A methionine near the end of the chain offers a long, hydrophobic side chain on a largely helical surface rich in acidic residues. This site belongs to the NAD-dependent formate dehydrogenase delta subunit from Gammaproteobacteria, and the binder is a nanobody. All structures and binding outcomes here are computed, not measured.

Target sequence: MTFDYNQQHLIKMANQIAGNMPTRENVPAQIVQHMMQFWTPPMRADLKKIAEHTAELLSDDVLAAVAMQD

Starting nanobody: QVQLVESGGGLVQPGGSLRLSCAASGFTFDALLSTWVRQAPGKGPEWIATISRSGRIRYADSTKGRFTISRDNAKNTLYLQMTSLKPEDTALYYCARLIEYPGSSSSQLYRGPGTQVTVSS

A model of the two together, with the target as the first chain:
């Protein structure tokens, strides 16, 4: 399976990452750490665009994590 | 266009208090998410607190019990009340808000330039 990054795929990945964090405290910080470690800069930029255009498709914890990034 | 400007930072002794403000200019808006973040020299950004559109609040463990996020929607202003300040709280504090345009289905992330907080004896 090739990686084909699109809006629907990134939304699903981001929300699944948020739901799978090991603790329920500081979830936005854990998401940021995960994305800095495992996501490419283009993937992070695309998630920011998704948050700006279709915020309702992202959890509050994902939105907070996006707000922490440049 | 919305511009966010933080204020209320400064030099304070350990144990002191400060109240930070993040004022918005421009049009009346609805914020889907409002957050405070800090960044100390040589460190990455650290999440402090978030308040959602509905008013649900979450705090980072490092500042829980000492810092209080609040907002005044009529003034488009976000606040961070800080108490029991420690030298490790020294950082640039900035707000970031996801703001929905009136009459639009889209929003935009805005970020202020930050206000410096320095806690030193």
């Amino acid at each position: 399976m090739t990686f084909d990054y699109n809006q629907q795929h990134l939304i699903k990945m981001a929300n699944q990452i948020a739901g799978n964090m090991p603790t329920r405290e500081n979830v936005p910080a854990q998401i940021v750490q995960h994305m800095m470690q495992f996501w490419t800069p283009p993937m992070r930029a695309d998630l920011k665009k998704i948050a700006e255009h279709t915020a309702e498709l992202l959890s509050d914890d994902v939105l907070a994590a996006v707000a922490m990034q440049d | 266009q919305v511009q966010l400007v933080e204020s209320g930072g400064g030099l304070v002794q350990p144990g002191g208090s400060l109240r930070l403000s993040c004022a918005a200019s421009g049009f009346t808006f609805d914020a889907l998410l409002s957050t405070w973040v800090r960044q100390a020299p040589g460190k990455g950004p650290e999440w402090i607190a978030t308040i959602s559109r509905s008013g649900r609040i979450r705090y980072a463990d490092s500042t829980k019990g000492r810092f209080t996020i609040s907002r005044d929607n009529a003034k488009n202003t976000l606040y961070l009340q800080m108490t029991s300040l420690k030298p490790e709280d020294t950082a640039l504090y900035y707000c970031a808000r996801l703001i929905e345009y009136p009459g639009s289905s889209s929003s935009q992330l805005y970020r202020g330039p930050g206000t410096q907080v320095t806690v030193s004896s």

Numbering runs sequentially along each chain and follows no antibody scheme. Mutations are always in the binder, and each variant is compared with its parent, the best design so far.

## Variant 1

Q: What do Glu100Arg and Ser107Ala, both in CDR3, do to the starting nanobody?

A: Predicted affinity rises, and this variant becomes the parent. The start has no reliable placement on the target, whereas Ala107 now rests against target Glu52, their backbones hydrogen-bonded. Arg100 makes no lasting contact, though its charge may suit the acidic surface. Neither mutation can be credited alone.

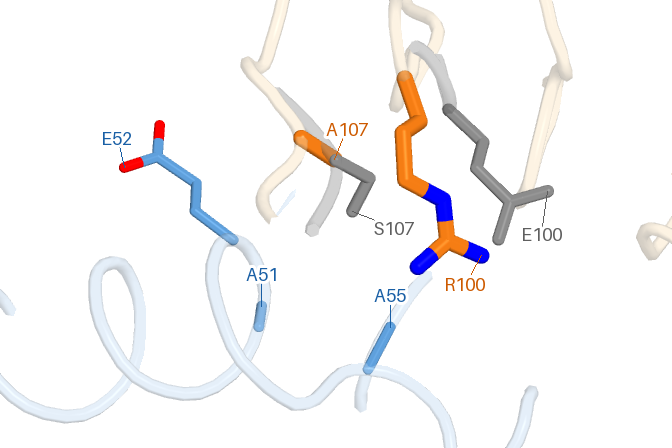
Ser107Ala and Glu100Arg, with old side chains gray, new ones orange, and target Ala51, Glu52 and Ala55 blue. Each close-up shows one of several predicted models, with close polar atoms joined by dashes; the text counts only contacts that most of the models share.

## Variant 2

Q: How does CDR3 respond to Leu98Asp with Ser106Val?

A: Predicted binding is sharply reduced. In the parent, Leu98 lies against target Glu52 and Ser106 against target His53, but the variant cannot be placed confidently. Repulsion between Asp98 and target Glu52 is plausible, although Val106 may contribute.

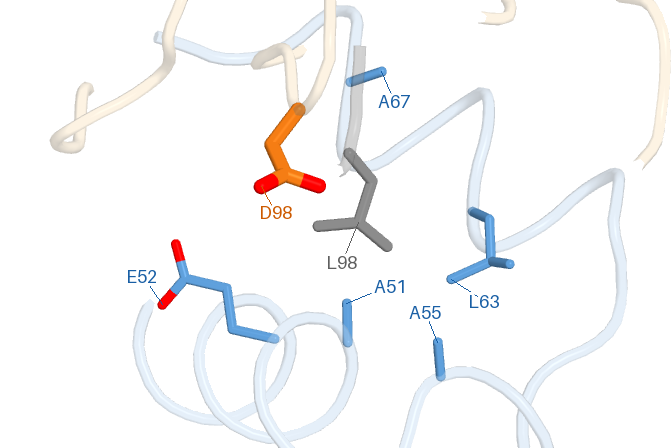
Leu98Asp overlaid on the parent's pose, with target Ala51, Glu52, Ala55, Leu63 and Ala67.

## Variant 3

Q: What follows from Ile99Asp in CDR3?

A: Predicted affinity falls. Ile99 has no steady target contact, yet replacing it leaves the complex uncertain, so direct contacts do not explain the result. The aspartate might disturb the loop or be repelled by the acidic site.

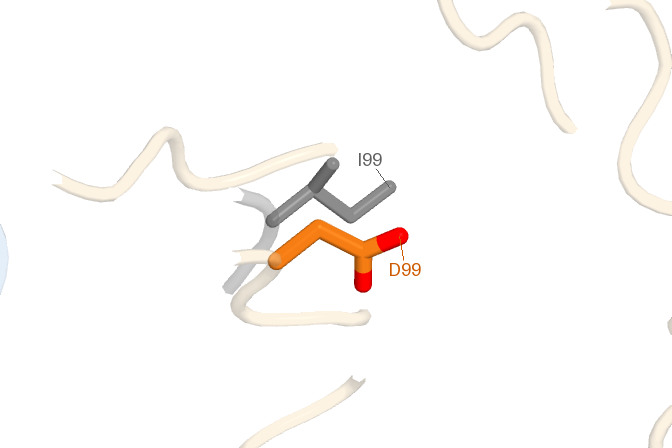
Ile99Asp, with no target residue near enough to draw.

## Variant 4

Q: Does Ser106Thr in CDR3 make a difference?

A: Predicted binding is essentially unchanged, and the parent stays. Either side chain meets target His53, suggesting room for the extra methyl group. Binder Leu33 also picks up a contact with target Asp60, to no evident benefit.

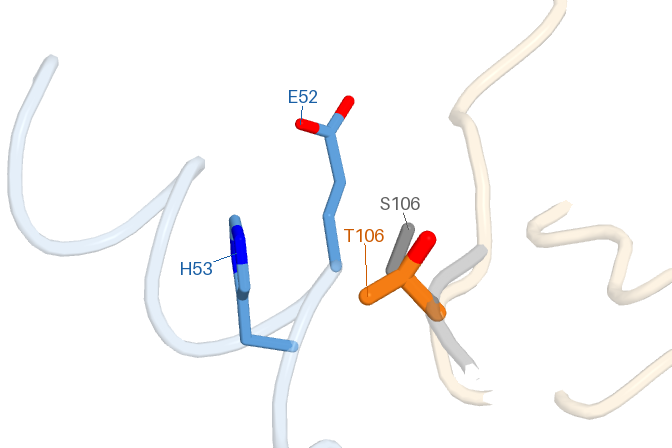
Ser106Thr beside target Glu52 and His53.

## Variant 5

Q: What is the effect of Arg58Ala in CDR2?

A: Predicted affinity holds about level. Arg58 forms a salt bridge with target Asp61, while alanine makes no steady contact. The bridge may be worth little, as is common when charges must shed water to pair. The parent keeps Arg58.

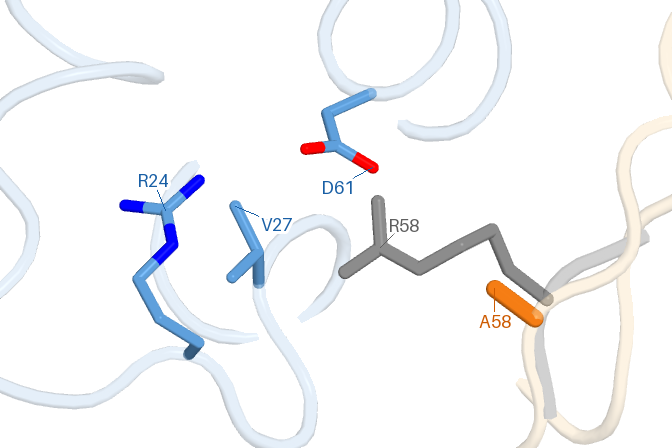
Arg58Ala with target Arg24, Val27 and Asp61.

## Variant 6

Q: How does Arg58Glu in CDR2 fare alongside Leu98Val in CDR3?

A: The pair is computed to be unfavorable. Glu58 replaces the salt bridge with a like charge near target Asp61. Val98 gives up leucine's contact with target Glu52 and only grazes Ala67.

Despite some new contacts elsewhere, binder Ser106 loses its packing against target His53, and binder Ala107 and Leu109 lose contacts with target Glu52. Charge repulsion, a loosened CDR3 or both could be responsible.

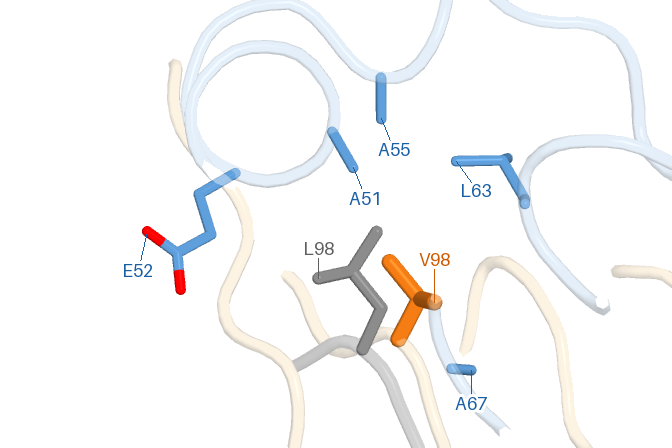
Leu98Val among target Ala51, Glu52, Ala55, Leu63 and Ala67.

## Variant 7

Q: What does Ser52Val in CDR2 do?

A: It is computed to be roughly neutral and is not retained. Serine only brushes target Asp60, while valine sits against it, but that added contact seems too modest to matter.

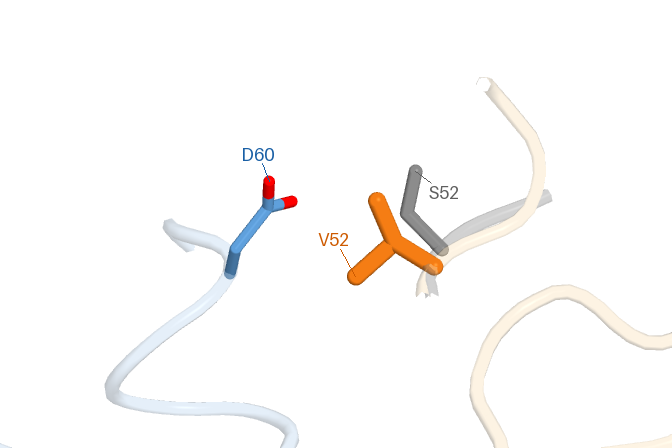
Ser52Val beside target Asp60.

## Variant 8

Q: What happens with Leu33Tyr in CDR1?

A: Predicted binding is improved, and Tyr33 is carried forward. Tyrosine preserves leucine's packing against target Leu63 and Ala64 and adds hydrogen bonds to the backbone of Asp60 and Ala64. A ring tipped with a hydroxyl appears to suit both the nonpolar and polar parts of this helix.

Elsewhere, binder Pro45, Trp47 and Leu109 gain contacts with target Met68, Asn26 and Val66, respectively. A close approach of like charges, binder Asp61 and target Glu25, also disappears.

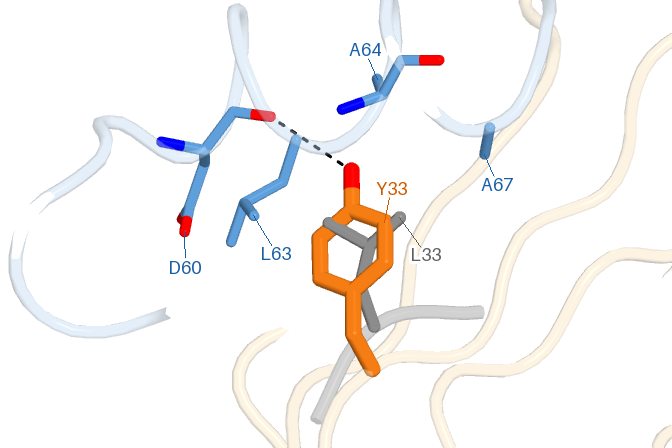
Leu33Tyr with target Asp60, Leu63, Ala64 and Ala67.

## Variant 9

Q: What comes of combining Ser52Phe in CDR2 with Gln108Arg in CDR3?

A: Predicted affinity rises, and both mutations enter the parent. Ser52 has no steady contact in the preceding design, but Phe52 lies against target Asp60. Residue 108 only skims target Glu52 either way, making the broad ring the likelier contributor, though the pair does not isolate it.

Binder Tyr33 trades its hydrogen bonds for one to the backbone of target Leu63 and leaves Ala64. Binder Thr35 now reaches target Ala67, and binder Arg58 bridges to target Asp60.

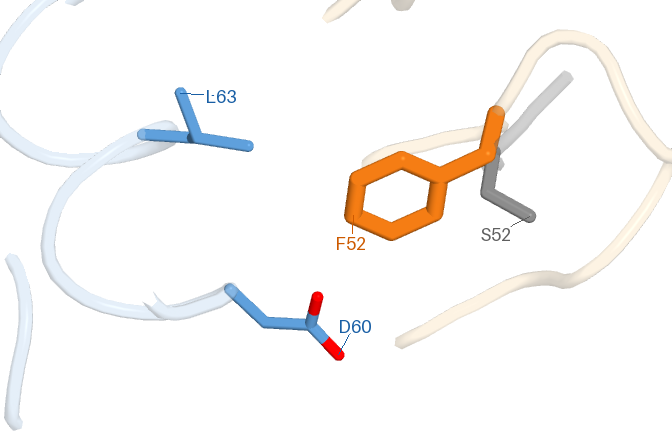
Ser52Phe with target Asp60 and Leu63.

## Variant 10

Q: How do Tyr33Leu in CDR1 and Phe52Leu in CDR2 compare with the parent?

A: Predicted affinity falls steeply. The leucines still touch target Leu63 and Asp60, respectively, but tyrosine's hydrogen bond is gone. Binder Thr35, Pro45 and Trp47 also lose contacts, so one or both rings may help seat the wider interface.

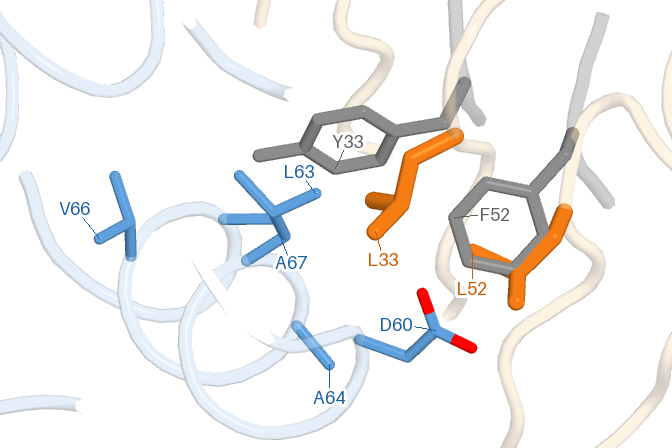
Tyr33Leu and Phe52Leu with target Asp60, Leu63, Ala64, Val66 and Ala67.

## Variant 11

Q: What do Ala96His and Ser106Tyr do in CDR3?

A: Together they are computed to be strongly unfavorable. The parent's Ala96 fits against target Ala67 and its Ser106 against target His53, while the variant has no dependable binding geometry. Both replacements are much larger, and either could crowd the interface.

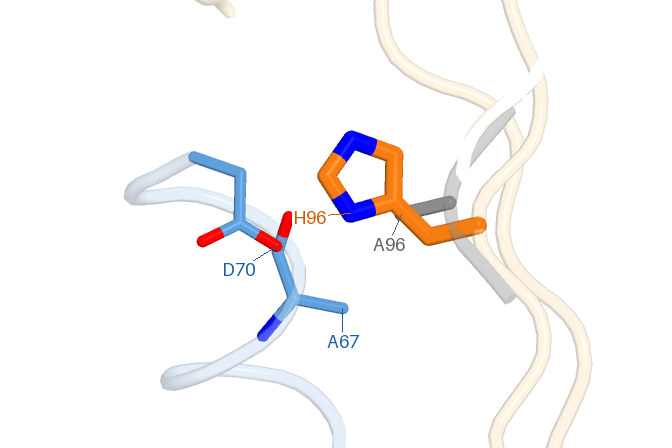
Ala96His with target Ala67 and Asp70.

## Variant 12

Q: What results from Tyr33Leu in CDR1 with Ala107Tyr in CDR3?

A: Predicted binding is greatly reduced. Tyr107 keeps the backbone hydrogen bond with target Glu52 and adds packing there. Leu33 still touches target Leu63 but loses the hydrogen bond to it. That loss is the more visible explanation, though a cost from Tyr107 cannot be excluded.

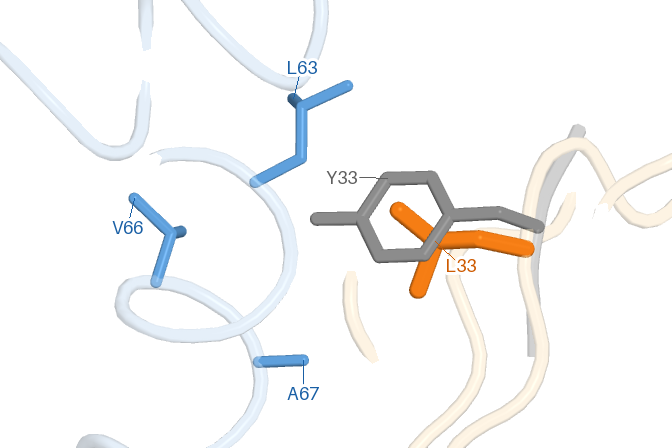
Tyr33Leu with target Leu63, Val66 and Ala67.

## Variant 13

Q: How does Ala96Val in CDR3 fare on its own?

A: Predicted affinity falls sharply. Alanine sits directly against target Ala67, and with valine no convincing complex emerges. Since just two extra methyl groups have this effect, the space here is probably very tight.

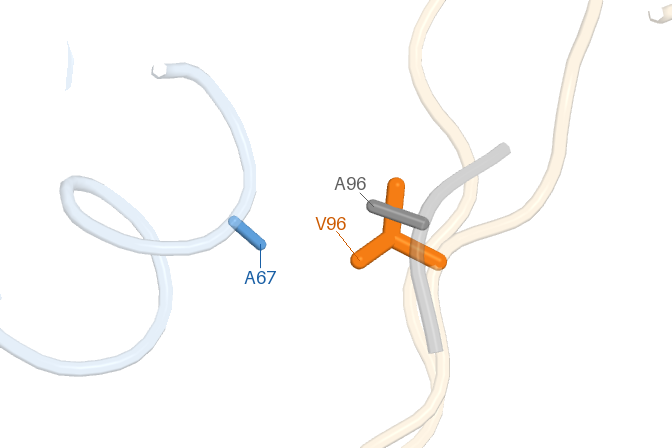
Ala96Val beside target Ala67.

## Variant 14

Q: What is the outcome of Phe52Gly in CDR2 with Ser106Thr in CDR3?

A: Predicted binding is reduced. Thr106 maintains the contact with target His53, but Gly52 has no side chain to reach target Asp60. Binder Tyr33 returns to its earlier hydrogen bonds, and the contacts that Thr35 and Arg58 gain in variant 9 vanish. Given variant 4, the missing ring is the likely cause.

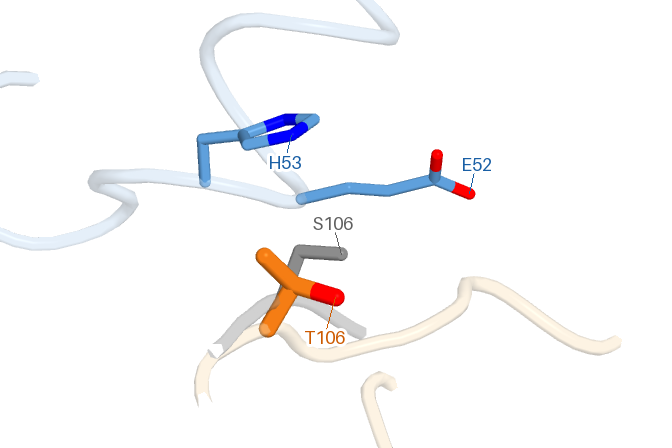
Ser106Thr with target Glu52 and His53.

## Variant 15

Q: What does Ser106Thr alone do in the present parent?

A: Predicted binding is about the same, and Ser106 stays. Threonine again meets target His53 as serine does. This supports attributing the decline in variant 14 to Phe52Gly.

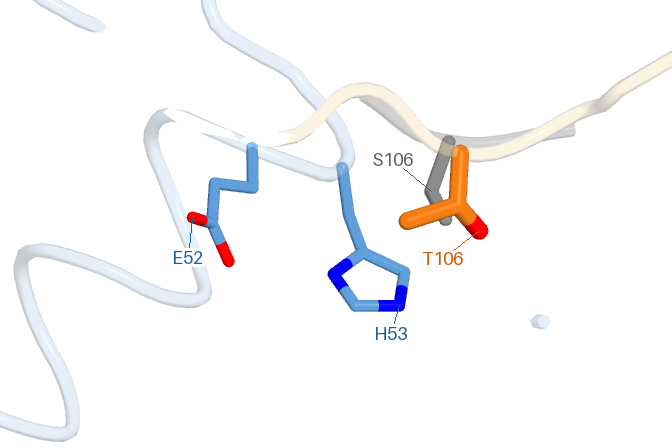
Ser106Thr next to target Glu52 and His53.

## Variant 16

Q: What if Tyr33Leu in CDR1 accompanies Ser106Thr in CDR3?

A: The combination is computed to be highly unfavorable. Packing against target Leu63 and His53 persists, but tyrosine's hydrogen bond is lost. So are the links from binder Trp47 to target Asn26 and from binder Arg58 to target Asp60. Because Ser106Thr alone is neutral, the penalty points to Tyr33Leu, in agreement with variants 10 and 12.

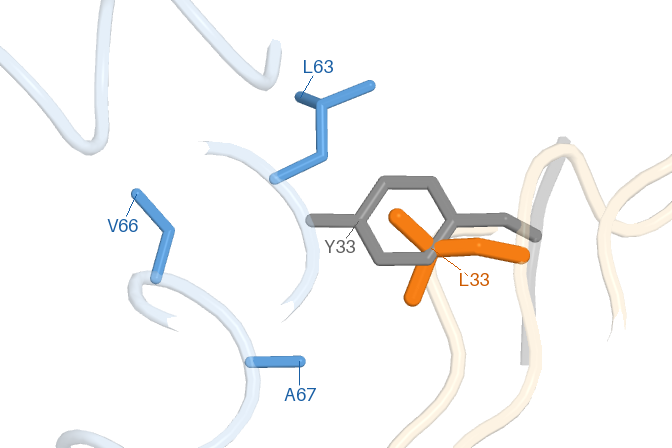
Tyr33Leu near target Leu63, Val66 and Ala67.

## Variant 17

Q: What effect does Arg108Asn have in CDR3?

A: Predicted affinity hardly moves, so the parent stands. Both side chains make only glancing contact with target Glu52. The positive charge seems dispensable, which strengthens the case for Phe52 in variant 9.

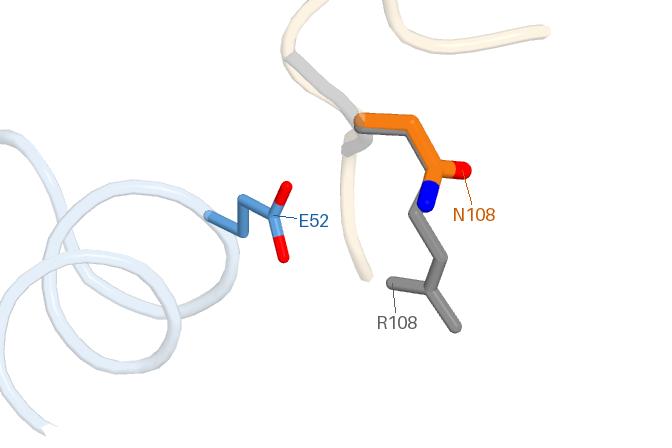
Arg108Asn beside target Glu52.

## What the target wants

The best design overall is variant 9, which carries Leu33Tyr, Ser52Phe, Glu100Arg, Ser107Ala and Gln108Arg. Its interface is modelled with confidence, and its predicted binding is far better than that of the start.

Final sequence: QVQLVESGGGLVQPGGSLRLSCAASGFTFDALYSTWVRQAPGKGPEWIATIFRSGRIRYADSTKGRFTISRDNAKNTLYLQMTSLKPEDTALYYCARLIRYPGSSSARLYRGPGTQVTVSS

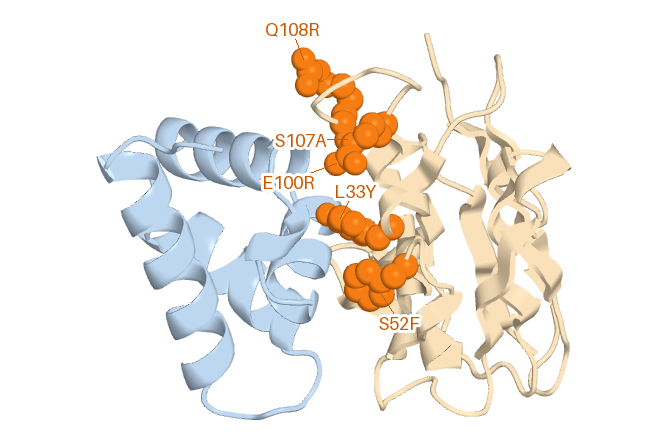
The whole final complex, with the target pale blue, the binder pale orange and side chains that differ from the start as orange spheres.

The predictions favor two aromatic binder residues: Tyr33, which packs against target Leu63 and hydrogen-bonds to its backbone, and Phe52, which covers target Asp60. They also favor a small side chain, alanine, at binder position 96 opposite target Ala67.

In the modelled CDR3, Leu98 packs against target Glu52, while Ala107 and Leu109 hydrogen-bond to it through their backbones. Framework Val37, Pro45 and Trp47 surround the target's methionine, Met68, with hydrophobic surface, although no variant tests them.

Predicted binding tolerates serine or threonine at binder position 106, arginine or asparagine at 108 and, in an earlier parent, alanine at 58. The predictions argue against removing either aromatic ring or enlarging Ala96. They also disfavor new negative charge near this acidic site, directly at binder position 99 and less certainly at 58 and 98, where it arrives alongside other mutations.